Mutating a nanobody against an SDR family oxidoreductase

Target, an SDR family NAD(P)-dependent oxidoreductase from Pseudomonadota (possibly one domain): MSTWFITGCSTGLGRHFAQTVLERGHNAVVTARNPEKIDDFVAIYPNTALALALDVTNKQQVQKTVQAAQARFGAIDVLLNNPDTVIALP

Starting binder, a 122-residue nanobody: QVQLQESGGGLVQAGGSLRLSCAVSGSILDFTRTDWYRQAPGKQRELVASLTSSGKVYYADSVKGRFTITRDNAKNTVYLQMNSLKPEDTAVYYCHAIGGKDEDVGLYENYWGQGTQVTVSS

Co-folded model of the target and the binder:
């Protein structure tokens, strides 16, 4: 069992990753800018999903969300950065 | 500024009841979900109950039938009624809410309370 931190989970590929990770029994911190579409993960995977609001461009939100993830699951093993409609370029 | 303040914790005998309150101060534009978490010493934080804006509820198996989450929109307060309390319910209980941060559409924030201690003695 590992803990995945996944961004951009409202729709598309990010949501598919979150569903697959949780179906396989891993922990997932499931995040989106608008969390309405990820709230269902809480009901379906209450022991392994942590669903939170996150805008990856907001460094304070990122820090607080990582802290909440660590409080819930301890270490974060995998980071999947999958922005919805905004791409952060290196 | 939005703040969450838990209250209603304390010391109670096994079999007793407590009602936790989570008062939300300030303005939340698009209040979506509220949760109660708890964390016992040396343990990971765990989800206890969740209530969405649409009225869907979840309870952890360990508390089903004993705990009830409700929301009073007029008082801007979320409650956790805890009945038939057991020593294993001893933990710090945290309120969590998700809602709009300011006037801009699509800006959401997680709000956490500071926690309230619940201690159940045998």

The site spans the target's Leu50–Ala53 strand, a stretch from Arg33 to Pro46 that includes acidic Glu36 and Asp39, and helical residues from Gln61 to Phe73. Numbering is sequential along each chain, not by an antibody scheme, and mutations are always in the binder. All structures and effects on binding here are computed estimates, not measurements.

1. Val57 in CDR2 has no lasting target contact. With V57I, is predicted binding tightened or loosened? Result: Seemingly neither. Isoleucine also stays clear of the target, so the starting sequence remains the working design.

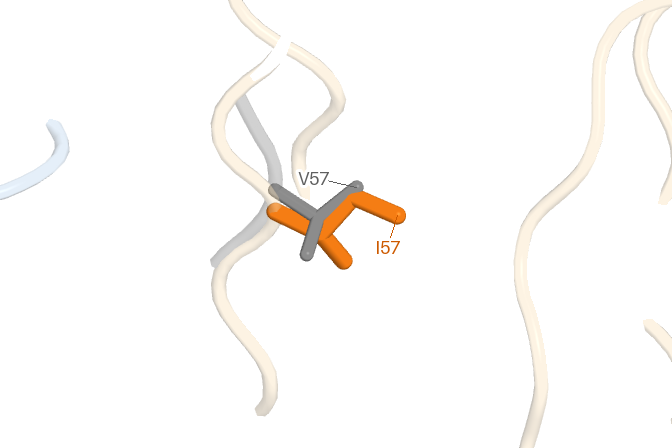
V57I, with the old side chain gray and the new one orange; target residues, blue in close-ups, are too distant to appear. Only one of the repeated predictions is pictured each time, with dashes for its possible hydrogen bonds; a bond that most other predictions lack is treated as absent in the text.

2. Binder Arg33 in CDR1 forms a salt bridge with target Asp39 and hydrogen-bonds to the target's Ala51 backbone. Tyr58 rests on target Pro46, and Glu109 hydrogen-bonds to target Gln61. Should R33D+Y58L+E109G bind worse than the working design? Result: Yes, far worse in prediction, with no reliable placement. Aspartate may repel Asp39, though its effect is not isolated.

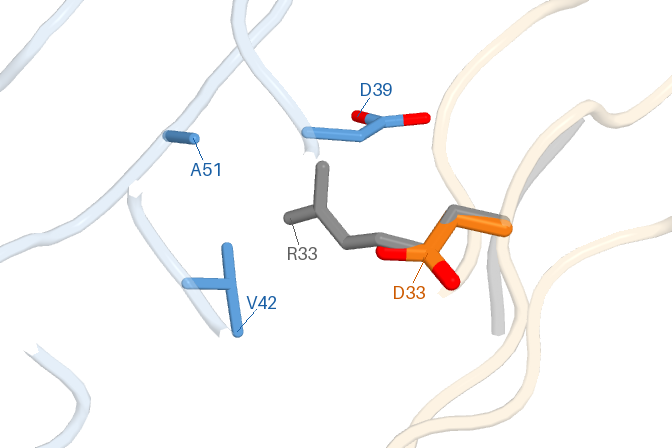
R33D, overlaid on the earlier pose beside target Asp39, Val42 and Ala51.

3. T32R+R33G+N110Y replaces Thr32, which grazes target Pro35, the salt-bridging Arg33, and Asn110, which lies against target Leu52 and bonds to the Ala53 backbone. In which direction does predicted binding move? Result: Sharply downward, leaving the docking uncertain. Glycine cannot supply arginine's bonds, and tyrosine may crowd the strand.

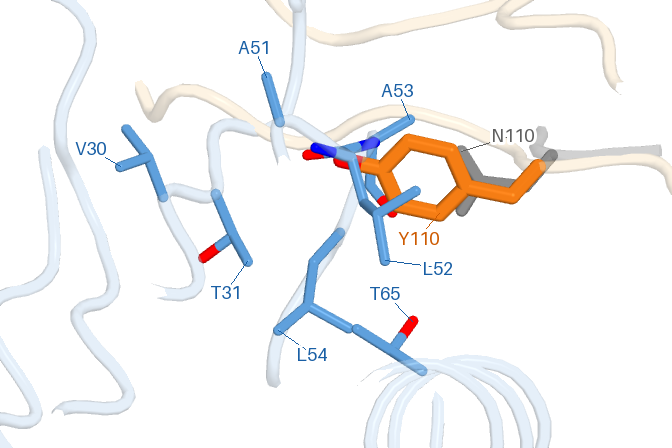
N110Y, overlaid on the earlier pose near target Leu52, Ala53 and Thr65.

4. Tyr108 in CDR3 sits against target Asn34 and Pro35, its backbone bonding to target Gln61. Thr32 and Tyr58 meet target Pro35 and Pro46. Does T32E+Y58D+Y108F improve or worsen predicted binding? Result: It worsens it greatly, and no dependable complex emerges. Two new carboxylates plausibly suit this acidic stretch poorly.

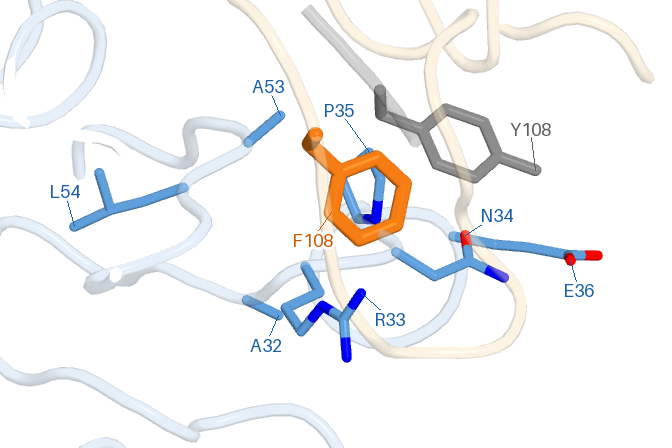
Y108F, overlaid on the earlier pose near target Asn34, Pro35 and Ala53.

5. Thr32 only brushes target Pro35. How would T32H change the interaction? Result: It is predicted to strengthen it. Histidine contacts target Pro35, Glu36 and Asp39 and hydrogen-bonds to Asp39, so its larger polar ring probably spans a gap that threonine leaves. T32H enters the working design.

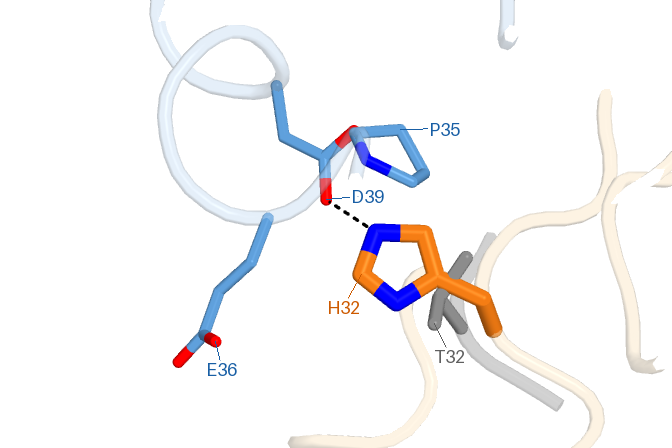
T32H beside target Pro35, Glu36 and Asp39.

6. Thr52 grazes target Asp39, while Tyr58 and Tyr108 cover target Pro46 and Pro35. With T52E+Y58R+Y108D, is predicted binding tightened or loosened? Result: Greatly loosened, by the look of it, with no trustworthy pose. Glutamate may repel Asp39, and both prolines lose an aromatic partner.

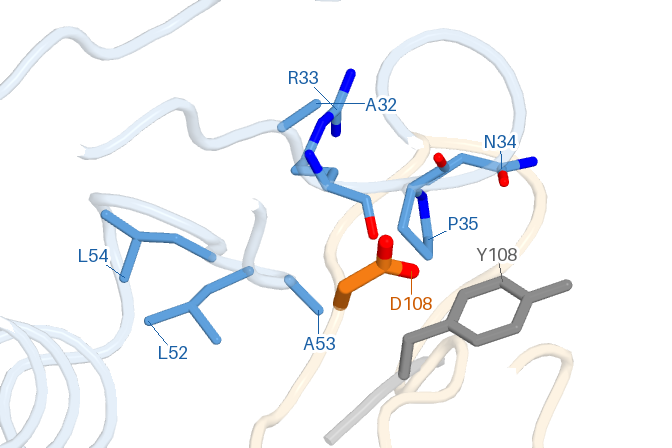
Y108D, overlaid on the earlier pose near target Arg33, Asn34 and Pro35.

7. Ile98 and Tyr108 both lean on target Pro35, and Tyr58 on target Pro46. Should Y58E+I98L+Y108D bind worse than the working design? Result: Yes, it is predicted to be far worse and cannot be placed reliably. Carboxylates are probably poor substitutes for rings against nonpolar proline.

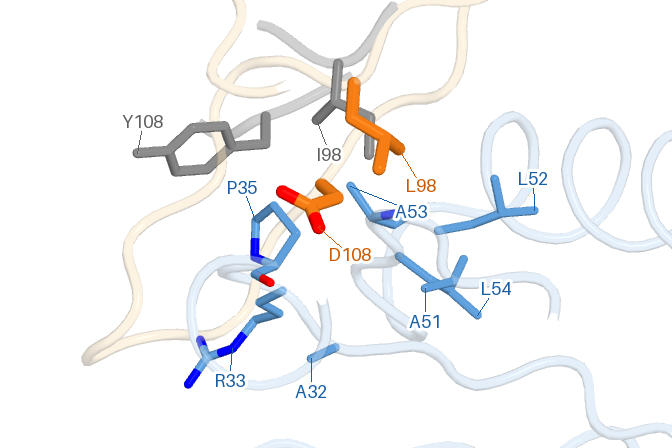
Y108D and I98L, overlaid on the earlier pose near target Pro35, Leu52 and Ala53.

8. Binder Arg33 holds target Asp39 and Ala51, while His96 and Ile98 touch target Leu52 and Pro35. Which way does predicted binding move for R33Y+H96R+I98L? Result: Steeply downward, with no settled docking. Losing the salt bridge is a likely cause, and Arg96 may also fit badly against leucine.

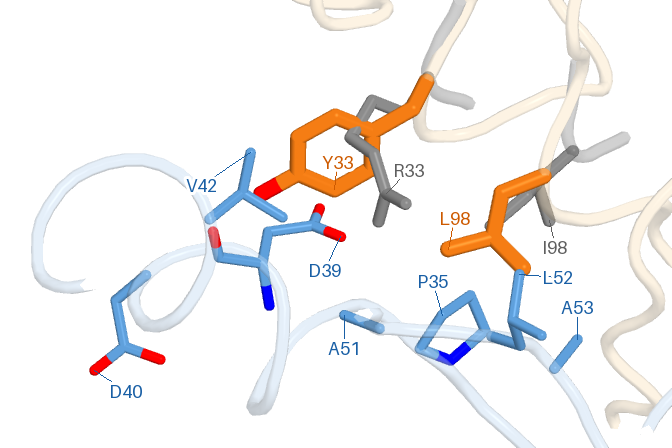
R33Y and I98L, overlaid on the earlier pose near target Pro35, Asp39 and Ala51.

9. His32 touches target Pro35 and Glu36 and bonds to Asp39; Ser53 and Gly99 have no steady partners. Does H32T+S53R+G99I improve or worsen predicted binding? Result: It improves it, and all three mutations are kept. Arg53 forms a salt bridge with target Glu36, which the restored Thr32 also touches. Binder Arg33 reaches target Val42, and the binder's Val105 backbone bonds to target Arg33. The new charge pair plausibly helps offset the lost histidine bond and the approach of binder Glu103 to Glu36, but credit cannot be assigned singly.

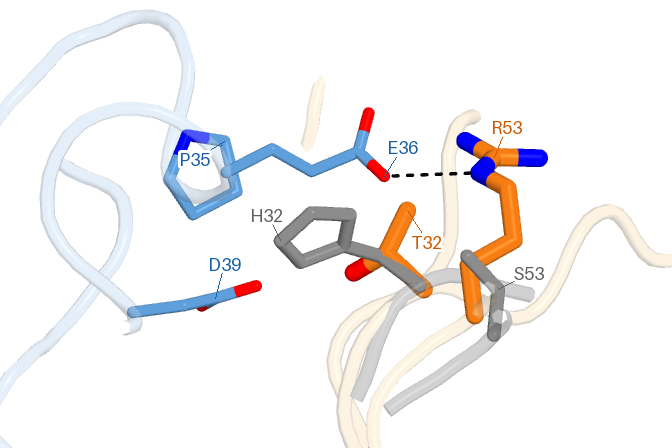
H32T and S53R beside target Pro35, Glu36 and Asp39.

10. Ile98 touches target Pro35, Tyr108 lies along target Arg33 to Pro35, and Glu109 bonds to target Gln61. How would I98L+Y108R+E109D change the interaction? Result: It is predicted to weaken it severely, leaving no credible pose. Disturbed packing around Pro35 is one possible explanation.

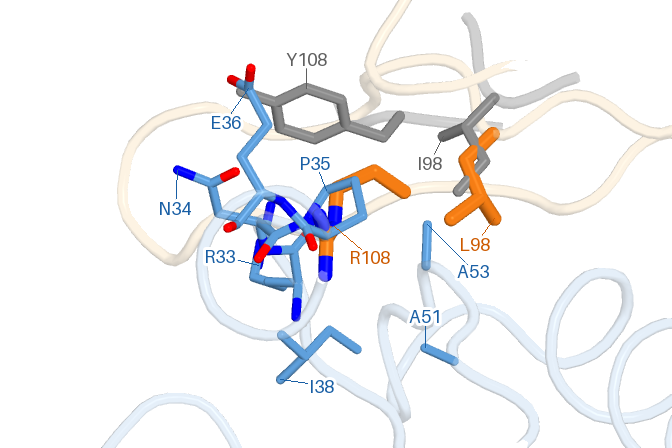
Y108R and I98L, overlaid on the earlier pose near target Arg33, Asn34 and Pro35.

11. The Gly106 backbone bonds to target Arg33, Tyr108 covers target Pro35, and Asn110 bonds to target Ala53. With G106Y+Y108Q+N110L, is predicted binding tightened or loosened? Result: Much loosened, it appears, and the placement is uncertain. Leucine's side chain cannot hydrogen-bond and glutamine lacks a ring; either loss could matter.

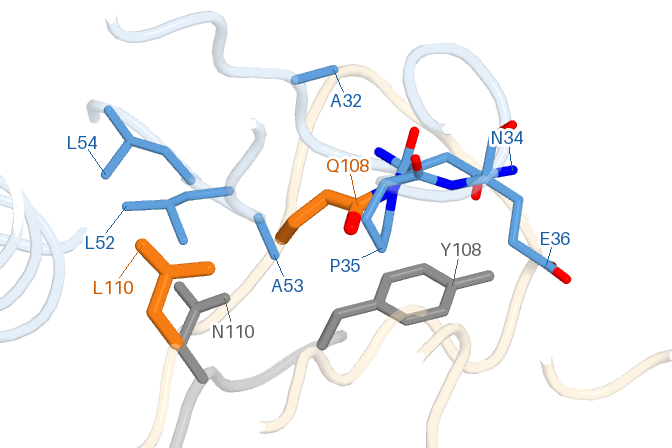
Y108Q and N110L, overlaid on the earlier pose near target Pro35, Leu52 and Ala53.

12. Arg53 pairs with target Glu36, Ile98 meets target Pro35, and Gly106 bonds to target Arg33. Should R53S+I98A+G106L bind worse than the working design? Result: Yes, far worse in prediction, with no convincing complex. Removing a salt bridge and nonpolar bulk together probably contributes.

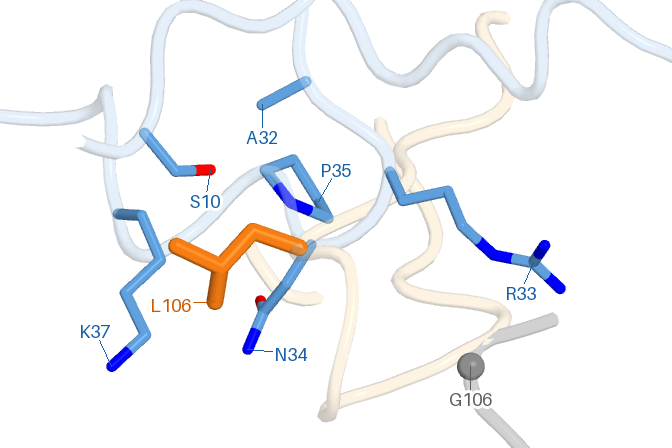
G106L, overlaid on the earlier pose near target Arg33, Asn34 and Pro35.

13. Ser54 in CDR2 has no consistent target contact. In which direction does S54R move predicted binding? Result: There is no clear change. Arginine finds no steady partner here, so extra positive charge alone seems insufficient. The working design stands.

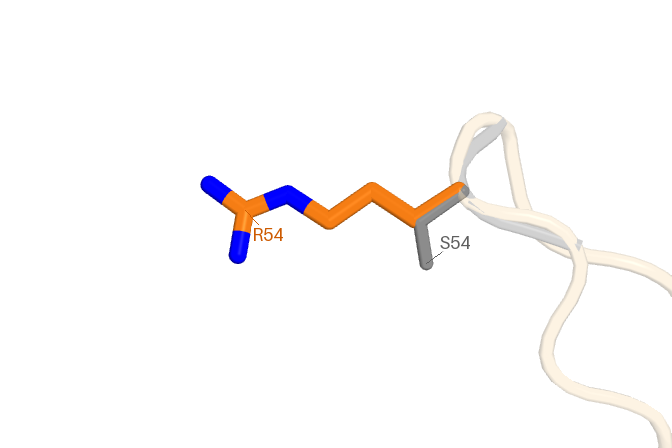
S54R, with no target residue near enough to draw.

14. Ser54 and Lys101 lack steady contacts, while the Gly106 backbone bonds to target Arg33. Does S54R+K101R+G106P improve or worsen predicted binding? Result: It improves it, giving a new working design. Arg54 now forms a salt bridge with target Glu36, while Arg101 and Pro106 make no lasting contact. Framework Tyr37 gains a hydrogen bond to target Arg72, Arg45 gains one to the target's Ala71 backbone, and Gln44 meets target Phe73. Binder Thr32 and His96 lose their packing, and Glu103 leaves like-charged target Glu36. Since S54R alone is neutral, the CDR3 mutations presumably matter, perhaps through proline reshaping the loop.

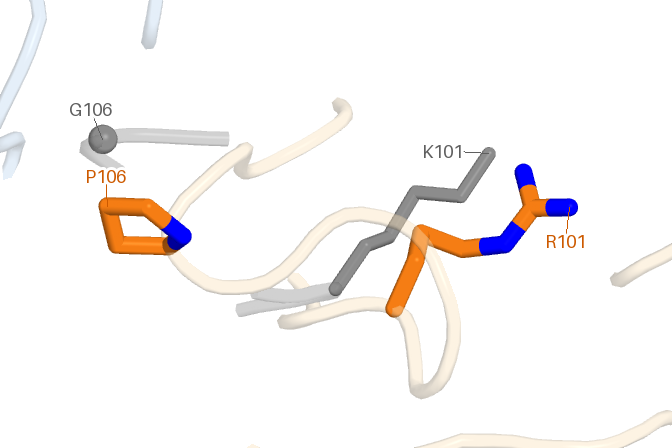
G106P and K101R, with the old binder overlaid on the new pose and no target residue near enough to draw.

15. Binder Arg33 engages target Asp39, Val42 and Ala51, Tyr58 rests on target Pro46, and Glu109 now only skims target Gln61 and Lys64. How would R33K+Y58N+E109K change the interaction? Result: It is expected to weaken it greatly, with no reliable docking. Lysine keeps arginine's charge but may not bridge Asp39 and Ala51 at once; the other mutations could also be responsible.

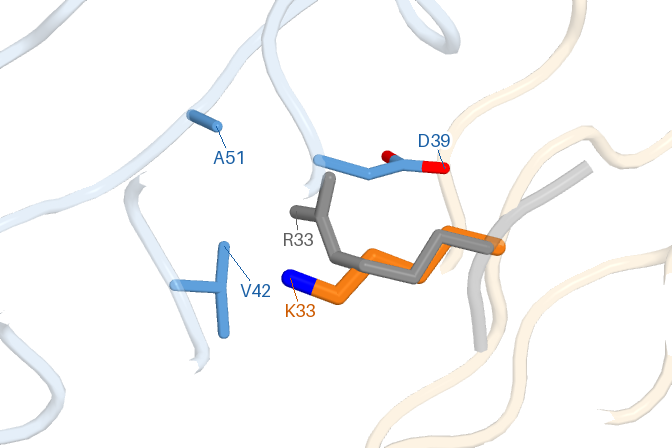
R33K, overlaid on the earlier pose beside target Asp39, Val42 and Ala51.

16. Arg54 pairs with target Glu36, Leu107 has no steady partner, and Glu109 skims target Gln61 and Lys64. With R54F+L107T+E109Y, is predicted binding tightened or loosened? Result: Greatly loosened, by the look of it. Phe54 merely brushes Glu36, Thr107 stays clear, and Tyr109 grazes target Ala53, Asn58 and Gln61. The binder shifts and loses framework contacts with target Ala71 and Arg72, probably compounding the missing salt bridge.

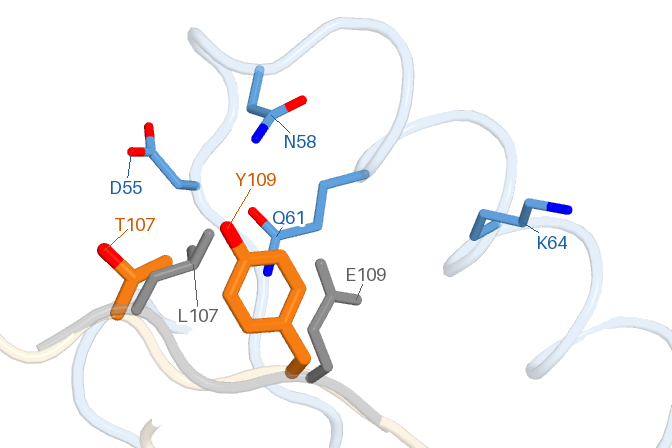
E109Y and L107T near target Asp55, Asn58, Gln61 and Lys64.

17. Thr52 lies against target Asp39, Arg53 pairs with target Glu36, and Leu107 remains unengaged. Should T52N+R53H+L107V bind worse than the working design? Result: Yes, it is predicted to be worse. His53 hydrogen-bonds to Glu36, while Asn52 and Val107 only graze target Asp39 and Gln61. Binder His96 and Tyr108 regain some packing, but several framework contacts with target Ala71 to Phe73 disappear. Mostly neutral histidine is likely a weaker partner for glutamate.

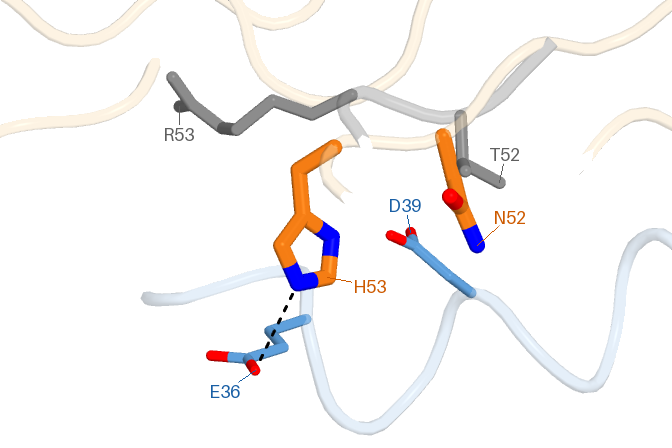
R53H and T52N beside target Glu36 and Asp39.

18. Binder Arg33 links target Asp39 to the Ala51 backbone and touches Val42. Which way does R33Y move predicted binding? Result: Far downward, with no dependable pose. This single mutation isolates the position: tyrosine presumably cannot replace arginine's charge and hydrogen-bonding geometry.

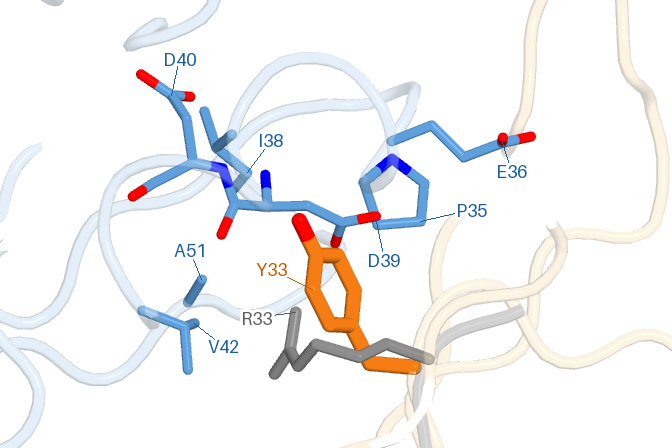
R33Y, overlaid on the earlier pose near target Asp39, Val42 and Ala51.

The best design comes from trial 14. It carries S53R+S54R+G99I+K101R+G106P relative to the start and is predicted to bind far better.

Final sequence: QVQLQESGGGLVQAGGSLRLSCAVSGSILDFTRTDWYRQAPGKQRELVASLTRRGKVYYADSVKGRFTITRDNAKNTVYLQMNSLKPEDTAVYYCHAIIGRDEDVPLYENYWGQGTQVTVSS

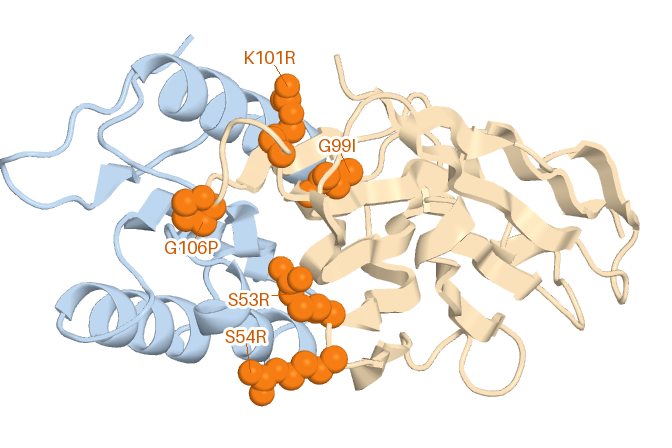
The final complex, with the target pale blue, the binder pale orange and side chains that differ from the start as orange spheres.

The predictions favor arginines facing the target's acidic helix: binder Arg33 for Asp39 and the nearby Ala51 backbone, and binder Arg53 and Arg54 for Glu36. Every variant replacing binder Arg33 fares far worse, while Arg53 and Arg54 bring gains only as parts of combinations. Histidine at binder position 32 helps on its own but is dispensable. Ile99, Arg101 and Pro106 accompany improvements without steady target contacts, so their roles remain unclear.

They also favor keeping the binder's aromatic and nonpolar side chains on the target's prolines, with Tyr58 and Leu47 on Pro46 and Tyr108 and Ile98 on Pro35, and the small polar Asn110 on the target's Ala53 backbone. That advice rests on modelled contacts and combined mutations. Framework Tyr37, Gln44, Arg45 and Trp112, never mutated here, hold the target helix from Ala68 to Phe73. The patterns to avoid are new acidic residues near target Glu36 and Asp39, charges in place of the proline-covering tyrosines, and changes that pull the framework off that helix.